A proline sat in a surface loop of the target, with positively charged side chains from a designed binder gathered around it. That target was the PIN domain nuclease of a bacterial toxin-antitoxin system, and the binder was a helical miniprotein of 84 residues. Every structure here was computed, and every verdict on binding was a prediction from a modeled interface, not a measurement.

The target had this sequence: MKLLLDTQAFLWMQVSPERLGPKAIRLVQDPANELLLSSASSWEIAIKYAIDKLPLPEPPSKYVPDRMASSGVTALPIAHSHALHVADLPQHHRDPFDRLIIAQARMDRLTVLTADRTFDKYDVKVRWAA

The binder started out as this: SIKERIRGLLEDIRRALGKGSEEAQFEIGLAQRLVKRFGDSFSPEARERLLRALKAHARRAAELNPESKEEIERLLREAEEVIA

Folding the sequences together gives this model.
């Protein structure tokens, strides 16, 4: 399946895989699954790093592409239609990054890997990271 | 084949890690996934990408489990020779 990682699930894969549940570990290690990371997640990581809320061993412009390449994670770009679809989402989240990930998953019919149970309130397929 | 030899080396690394580090085992699991998804292309560019990814995973696994570091680095050198 095509599995869209939210920001937290991606970071857990890289630095805290013990936080992934056993089903999530099987999903991300299964070669039949395509793993995707949204540009929204890269943007969130870059912001949190720049304001000292997310320490990384190197700048995100190197860290994120390098870890995507070595983990076999494919980039998912944001189209204008994805960004505009956010306006049609119910108001369950305040986090604009999560709302954009949900919009992409709805429009591209992707399954989301997340630990945030709020994602289940949207019309998207969810698999649990924890 | 190159893929089969690399798969065998990755299994040897997992055995060298034992049960002592779930994080290190996870790193090797990601490398195993990558090898299985790697095409049968053996272009110099494809080999270089594969080797760079294997080095990254094995080095992170060795950092997470220092007791196995020397064995992991030895097995990584064997993988370099197979891919080169």
């Amino acid at each position: 399946m095509k599995l869209l990682l939210d920001t937290q699930a991606f970071l857990w894969m890289q630095v805290s895989p013990e936080r992934l549940g056993p089903k999530a570990i099987r999903l991300v290690q299964d070669p039949a699954n395509e793993l995707l990371l949204s540009s929204a997640s890269s943007w969130e990581i870059a912001i949190k790093y720049a304001i000292d809320k997310l320490p990384l061993p190197e700048p995100p412009s190197k860290y994120v592409p390098d870890r995507m390449a070595s983990s076999g994670v494919t980039a998912l770009p944001i189209a204008h239609s994805h960004a505009l679809h956010v306006a049609d989402l119910p108001q369950h989240h305040r986090d604009p990054f999560d709302r954009l990930i949900i919009a992409q998953a709805r429009m591209d019919r992707l399954t989301v890997l997340t630990a945030d149970r709020t994602f289940d309130k949207y019309d998207v397929k969810v698999r649990w990271a924890a | 084949s190159i893929k089969e030899r690399i798969r065998g080396l990755l299994e040897d690394i997992r055995r060298a890690l034992g049960k002592g580090s779930e994080e290190a085992q996870f790193e090797i699991g990601l490398a195993q996934r990558l090898v299985k998804r790697f095409g049968d292309s053996f272009s110099p560019e494809a080999r270089e990408r594969l080797l760079r990814a294997l080095k990254a995973h094995a080095r992170r696994a060795a950092e997470l489990n220092p007791e196995s570091k020397e064995e992991i680095e030895r097995l990584l050198r064997e993988a370099e020779e197979v891919i080169a």

The first design combined E23Q, F26W and L30Y in the binder's second helix, and it was predicted to be very harmful. In its parent, the starting binder, F26 nestled among target M13, P17, L20, I25, V28 and Q29. L30 grazed the same largely hydrophobic patch, and E23 lay near target E18. The mutant could not be placed reliably on the target. Two larger rings may have crowded the patch, although no mutation could be blamed individually.

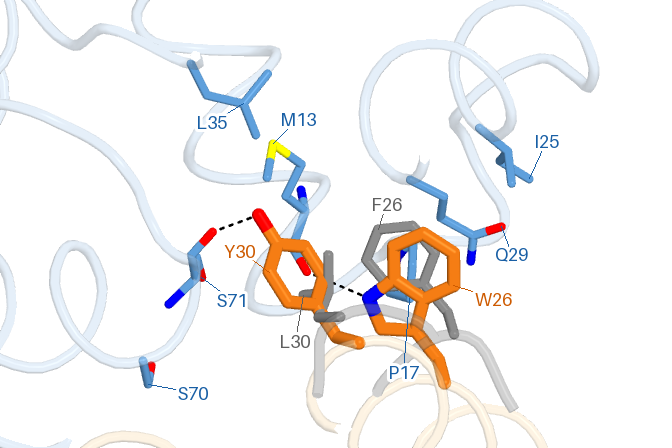
Binder mutations F26W and L30Y are shown with old side chains in gray, new ones in orange, and target residues including M13, P17, I25 and Q29 in blue. In every panel, a dashed line is a polar contact in that particular model; a bond that most other predictions lack is treated as absent in the text.

With F26Y, R33H and L34M, the predicted effect was strongly negative. Binder R33 had reached along the loop around target P31, hydrogen bonding to the target's backbone at V28, D30, N33, S71 and G72, while binder L34 made only glancing contact. No dependable binding arrangement emerged. Histidine lacks arginine's reach, and tyrosine brings a hydroxyl to a greasy patch, so either might have contributed.

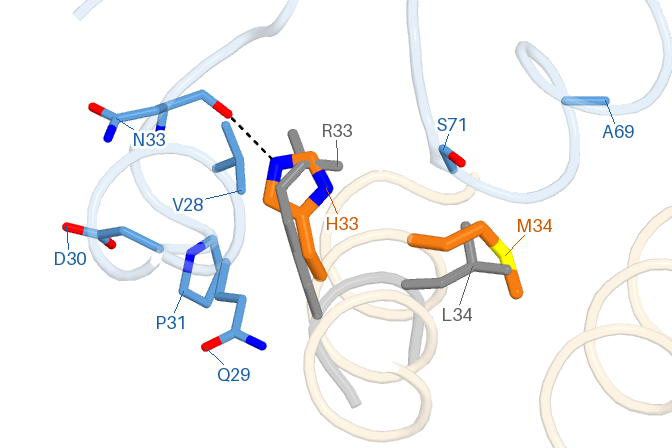
R33H and L34M appear with target residues including V28, P31, N33 and S71.

A design pairing E23L with R33Y underperformed badly in silico. Leucine removed the binder's acid near target E18, while tyrosine replaced the arginine that held the target's loop. The complex was too uncertain to reveal new contacts, but a single hydroxyl was plausibly a poor substitute for a guanidinium group, which can donate hydrogen bonds in several directions.

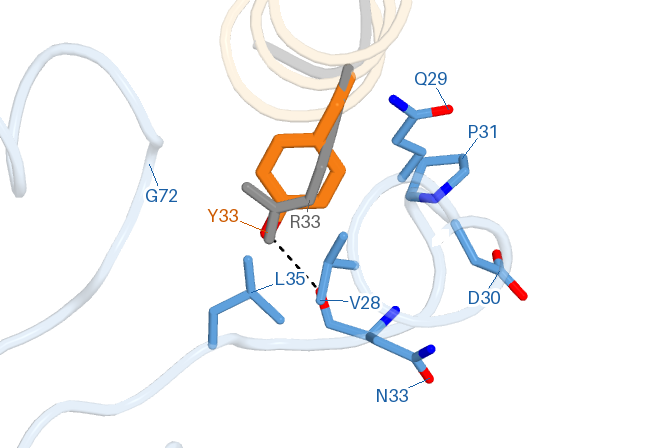
R33Y is drawn beside target residues including Q29, D30, P31 and G72.

E27K, alone in the second helix, was predicted to be helpful. The glutamate had only brushed target Q14, whereas the lysine hydrogen bonded to the backbone of target M13 and Q14. Its amino group could donate to carbonyl oxygens, as a carboxylate could not, which probably explained the gain. Elsewhere, binder R33 lost its bonds to target V28 and S71, and binder R60 no longer sat near the like charge of target R67. This design became the parent.

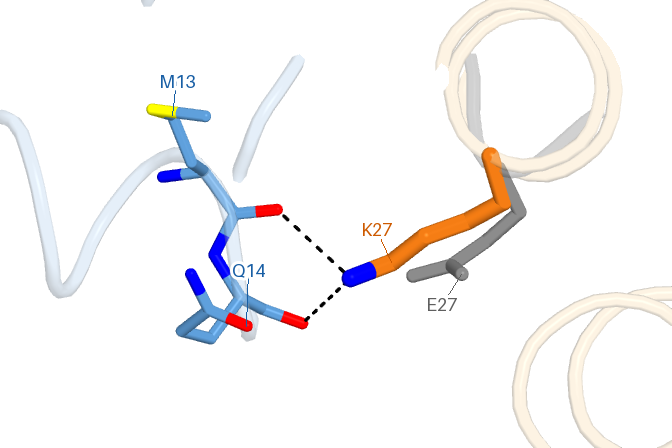
E27K is shown with target M13 and Q14.

Next came Q25S, G29L and A53L, with a large negative predicted effect. Binder Q25 and G29 had both skimmed target Q29, and A53, in the third helix, had rested against target S70. The mutant's position on the target was unresolved. A leucine may not have fitted where glycine had allowed a close approach, though that mutation was never tested alone.

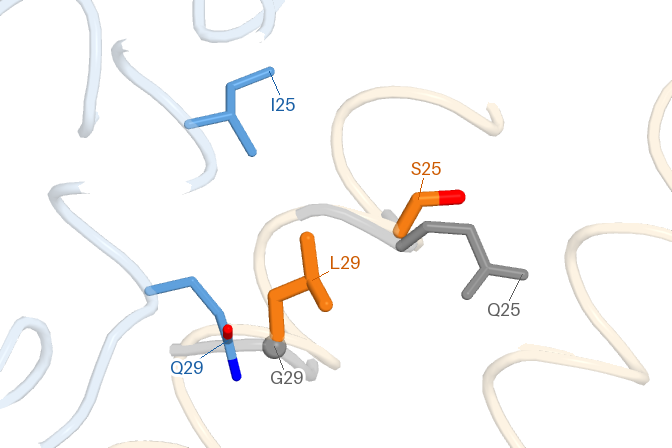
G29L and Q25S are shown with target I25 and Q29.

F26Y, R33Y and A53V together fell far short of the parent in silico. They altered the binder's contacts with the hydrophobic patch, the P31 loop and target S70 all at once, and no trustworthy complex resulted. Losing the arginine's bonds to the backbone of target D30, N33 and G72 was one likely cost.

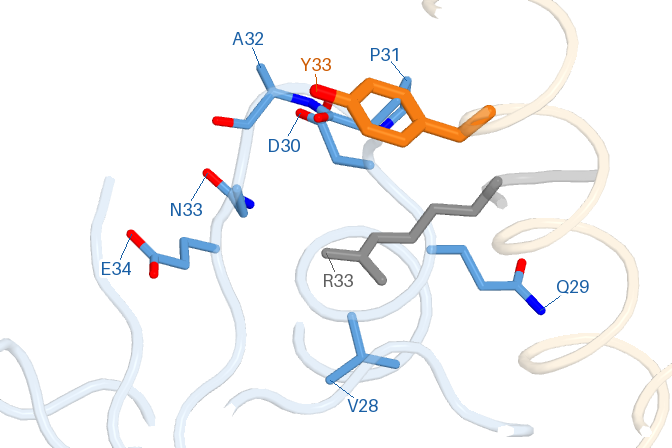
R33Y, with the variant laid onto the earlier design's pose, appears by the target stretch from V28 to E34.

A53L by itself was predicted to be harmful. The leucine lay against target S70 just as the alanine had, so the extra hydrophobic bulk found no new partner beside that small polar residue. The contacts did not otherwise explain the loss.

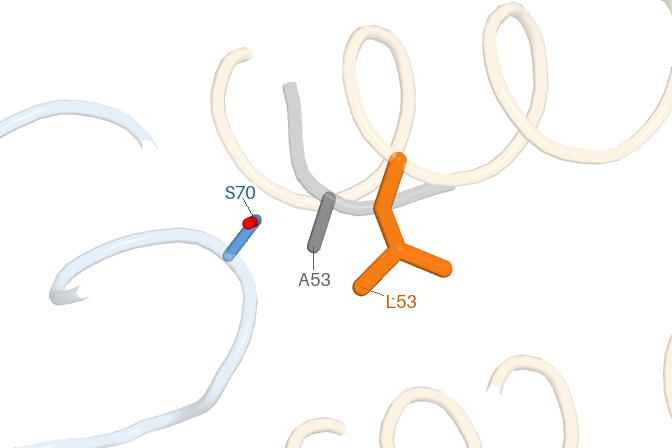
A53L is drawn next to target S70.

For L30F, in the middle of the second helix, the predicted effect was sharply negative. The parent's leucine sat against target S71, but with phenylalanine the binder found no convincing placement. Since this mutation stood alone, the position appeared sensitive to shape, perhaps because a rigid ring could not fit the space that held a branched side chain.

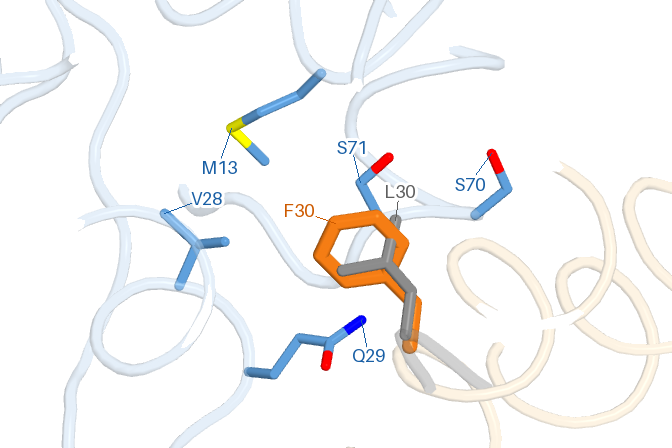
L30F appears among target M13, V28, Q29, S70 and S71.

The design carrying F26V, K27Y and R33I was predicted to be severely harmful. It shrank the side chain that filled the target's hydrophobic patch and replaced the lysine and arginine that bonded to backbone on either side. Its own contacts could not be assigned with confidence. Each mutation could have hurt, and isoleucine's side chain had no hydrogen bond to offer at all.

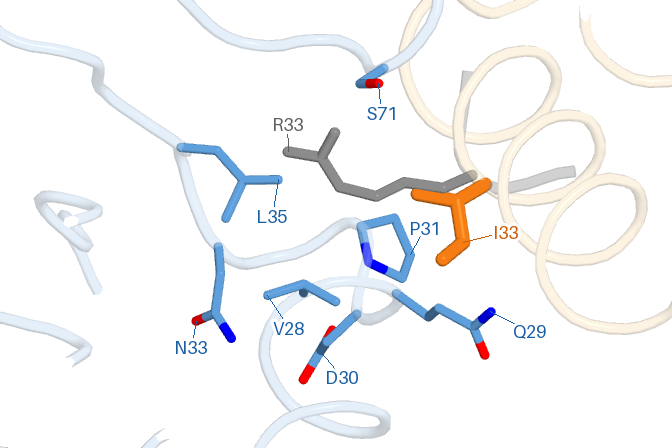
R33I, with the variant superimposed on the earlier design's pose, is shown with target residues including D30, P31 and N33.

K27W with R49H underperformed the parent in silico. Tryptophan leaned on target P17 but gave up the lysine's bonds to target M13 and Q14. In the binder's third helix, H49 settled against target A69, which the arginine had scarcely reached, and R52 gained a salt bridge to target D66. Those additions apparently did not make up for the lost backbone bonds.

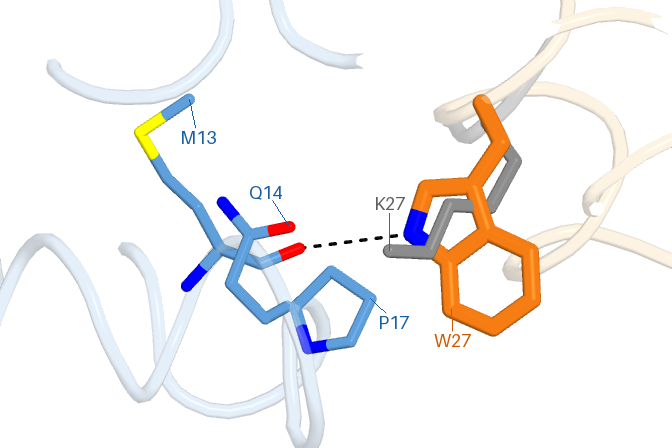
K27W is shown with target M13, Q14 and P17.

L9A and E23A, in the first and second helices, were predicted to be very helpful. Alanine at binder position 23 kept only a light touch on target P17, but it removed a negative charge beside target E18. At position 9, where leucine had made no lasting contact, alanine just reached target S70. Its neighbors in the first helix also engaged, with R5 lying against target A69 and bonding to its backbone, and D12 bonding to target S70. Meanwhile, binder R37 loosened its hold on the target's loop, and binder A53 left S70. Relief of repulsion and a closer approach by the first helix may both have mattered. This design became the new parent.

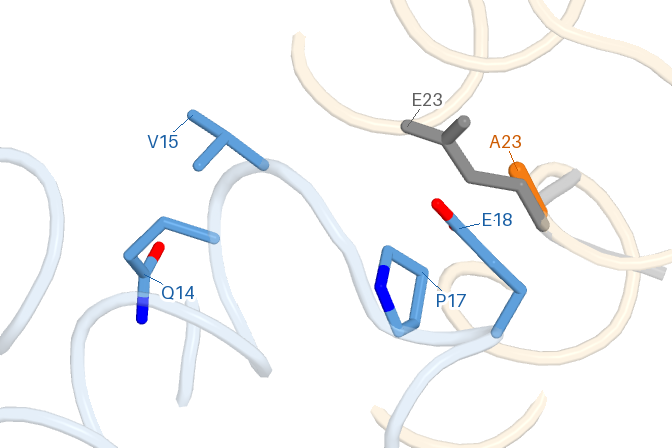
E23A is drawn with target Q14, V15, P17 and E18.

F42A, in a binder loop, had a strongly negative predicted effect. Neither side chain made steady contact with the target, yet binder R5 and D12 lost their hold on target A69 and S70. Binder H57 took up S70 instead, and binder R33 regained its bond to target V28. The phenylalanine may have supported the arrangement of the helices in a way that alanine was too small to match.

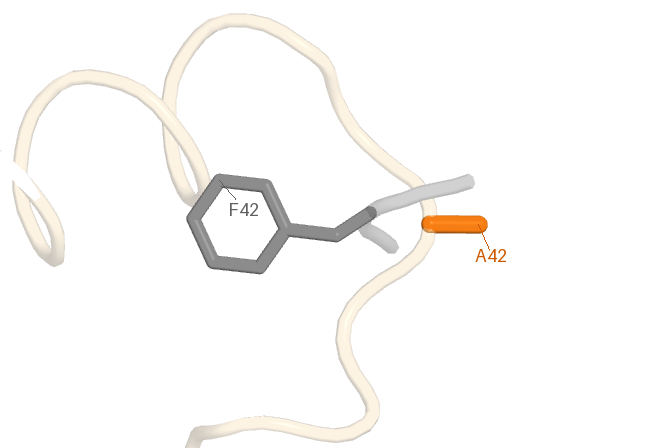
F42A is shown with the old binder laid onto the new pose and no target residue close enough to draw.

Q25K, K36A and R52E were together predicted to be harmless, leaving the design about level with its parent. Binder position 25 still grazed target Q29, alanine at 36 still met target P31, and position 52 remained without a steady partner. Binder K27 lost its packing against target Q14. The largely unchanged interface fitted the neutral result, and the parent was kept.

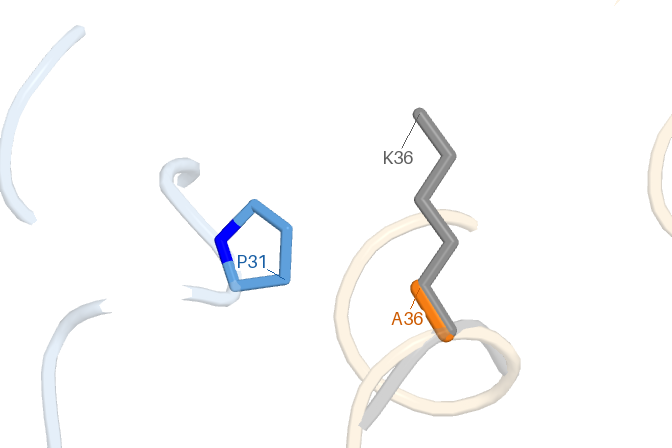
K36A is shown beside target P31.

K36A alone underperformed in silico by a wide margin. Alanine preserved the lysine's contact with target P31, but binder R5 and D12 let go of target A69 and S70, while binder R37 regained contacts with the target's loop and binder H57 bonded to S70. The binder seemed to have shifted away from its first-helix contacts. Nothing at position 36 explained why the same mutation had been tolerated alongside Q25K and R52E.

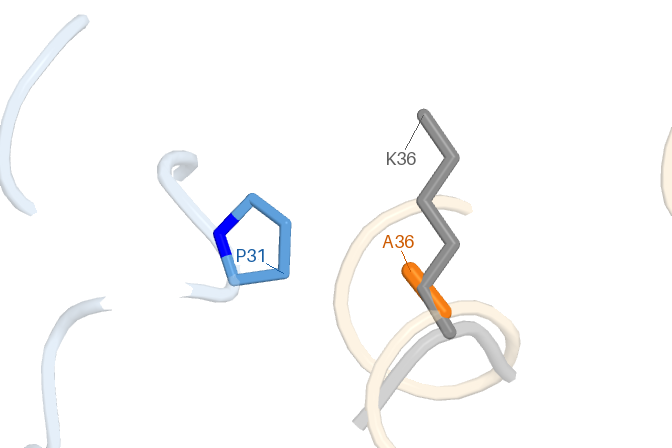
The single mutation K36A appears with target P31.

A design with F42L, R52E and A53I outperformed the parent in silico. None of these loop and third-helix positions touched the target steadily, before or after, so the contacts offered no explanation. Leucine may have retained internal packing that alanine at 42 could not, and position 53, no longer against target S70, may have had room for more bulk. All three mutations were carried into the new parent, with the credit undivided.

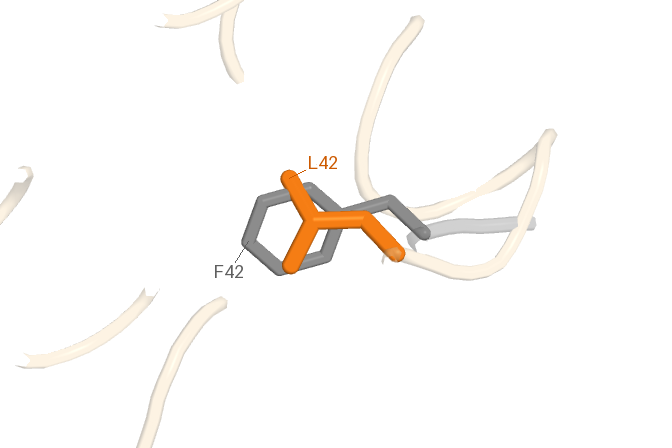
F42L is shown with no target residue near enough to be drawn.

E22D and L34H, both in the second helix, were predicted to be highly harmful. Binder E22 had lain at the fringe of target E18, and binder L34 had lightly touched target A69, S70 and G72. The mutant yielded no reliable complex. A polar ring might have fitted poorly where leucine had been, but such faint contacts left the cause open.

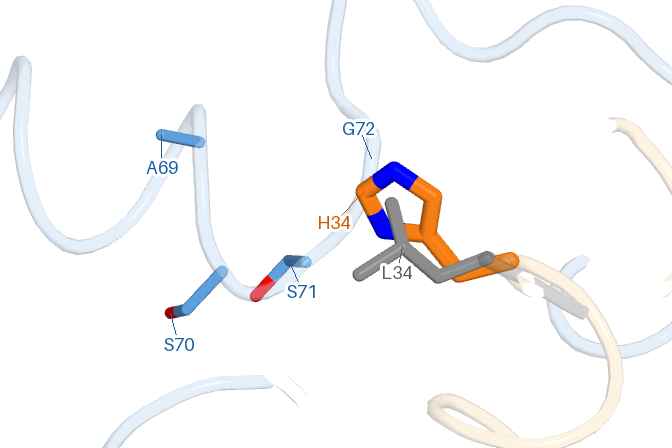
L34H appears with target A69, S70, S71 and G72.

The best design overall therefore carried L9A, E23A, E27K, F42L, R52E and A53I, and it far outperformed the starting binder in silico, with a confidently modeled interface.

Its sequence was this: SIKERIRGALEDIRRALGKGSEAAQFKIGLAQRLVKRFGDSLSPEARERLLEILKAHARRAAELNPESKEEIERLLREAEEVIA

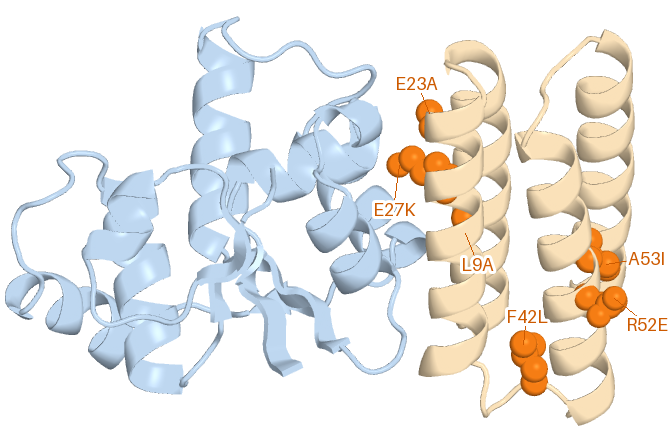
The whole final complex is shown with the target in pale blue, the binder in pale orange, and side chains that differ from the start as orange spheres.

So what did this target want from a binder? The predictions favored a hydrophobic center flanked by long hydrogen bond donors. On the binder's second helix, that meant phenylalanine at 26 and leucine at 30 against the patch around target M13 and V28, lysine at 27 for the backbone of target M13 and Q14, and arginine at 33 for the backbone of the P31 loop, supported by binder K36 and R37. They also favored alanines at binder positions 9 and 23, tested as a pair, and an engaged first helix, with R5 on target A69 and D12 bonded to target S70 and salt bridged to target R67.

The predictions disfavored an aromatic ring at binder position 30, and every design that replaced F26 or R33 fared much worse, although those mutations always came with others. They also suggested avoiding an acid at 23, beside target E18, and being wary of alanine at 36 or 42, since either mutation alone cost the modeled first helix its grip on the target.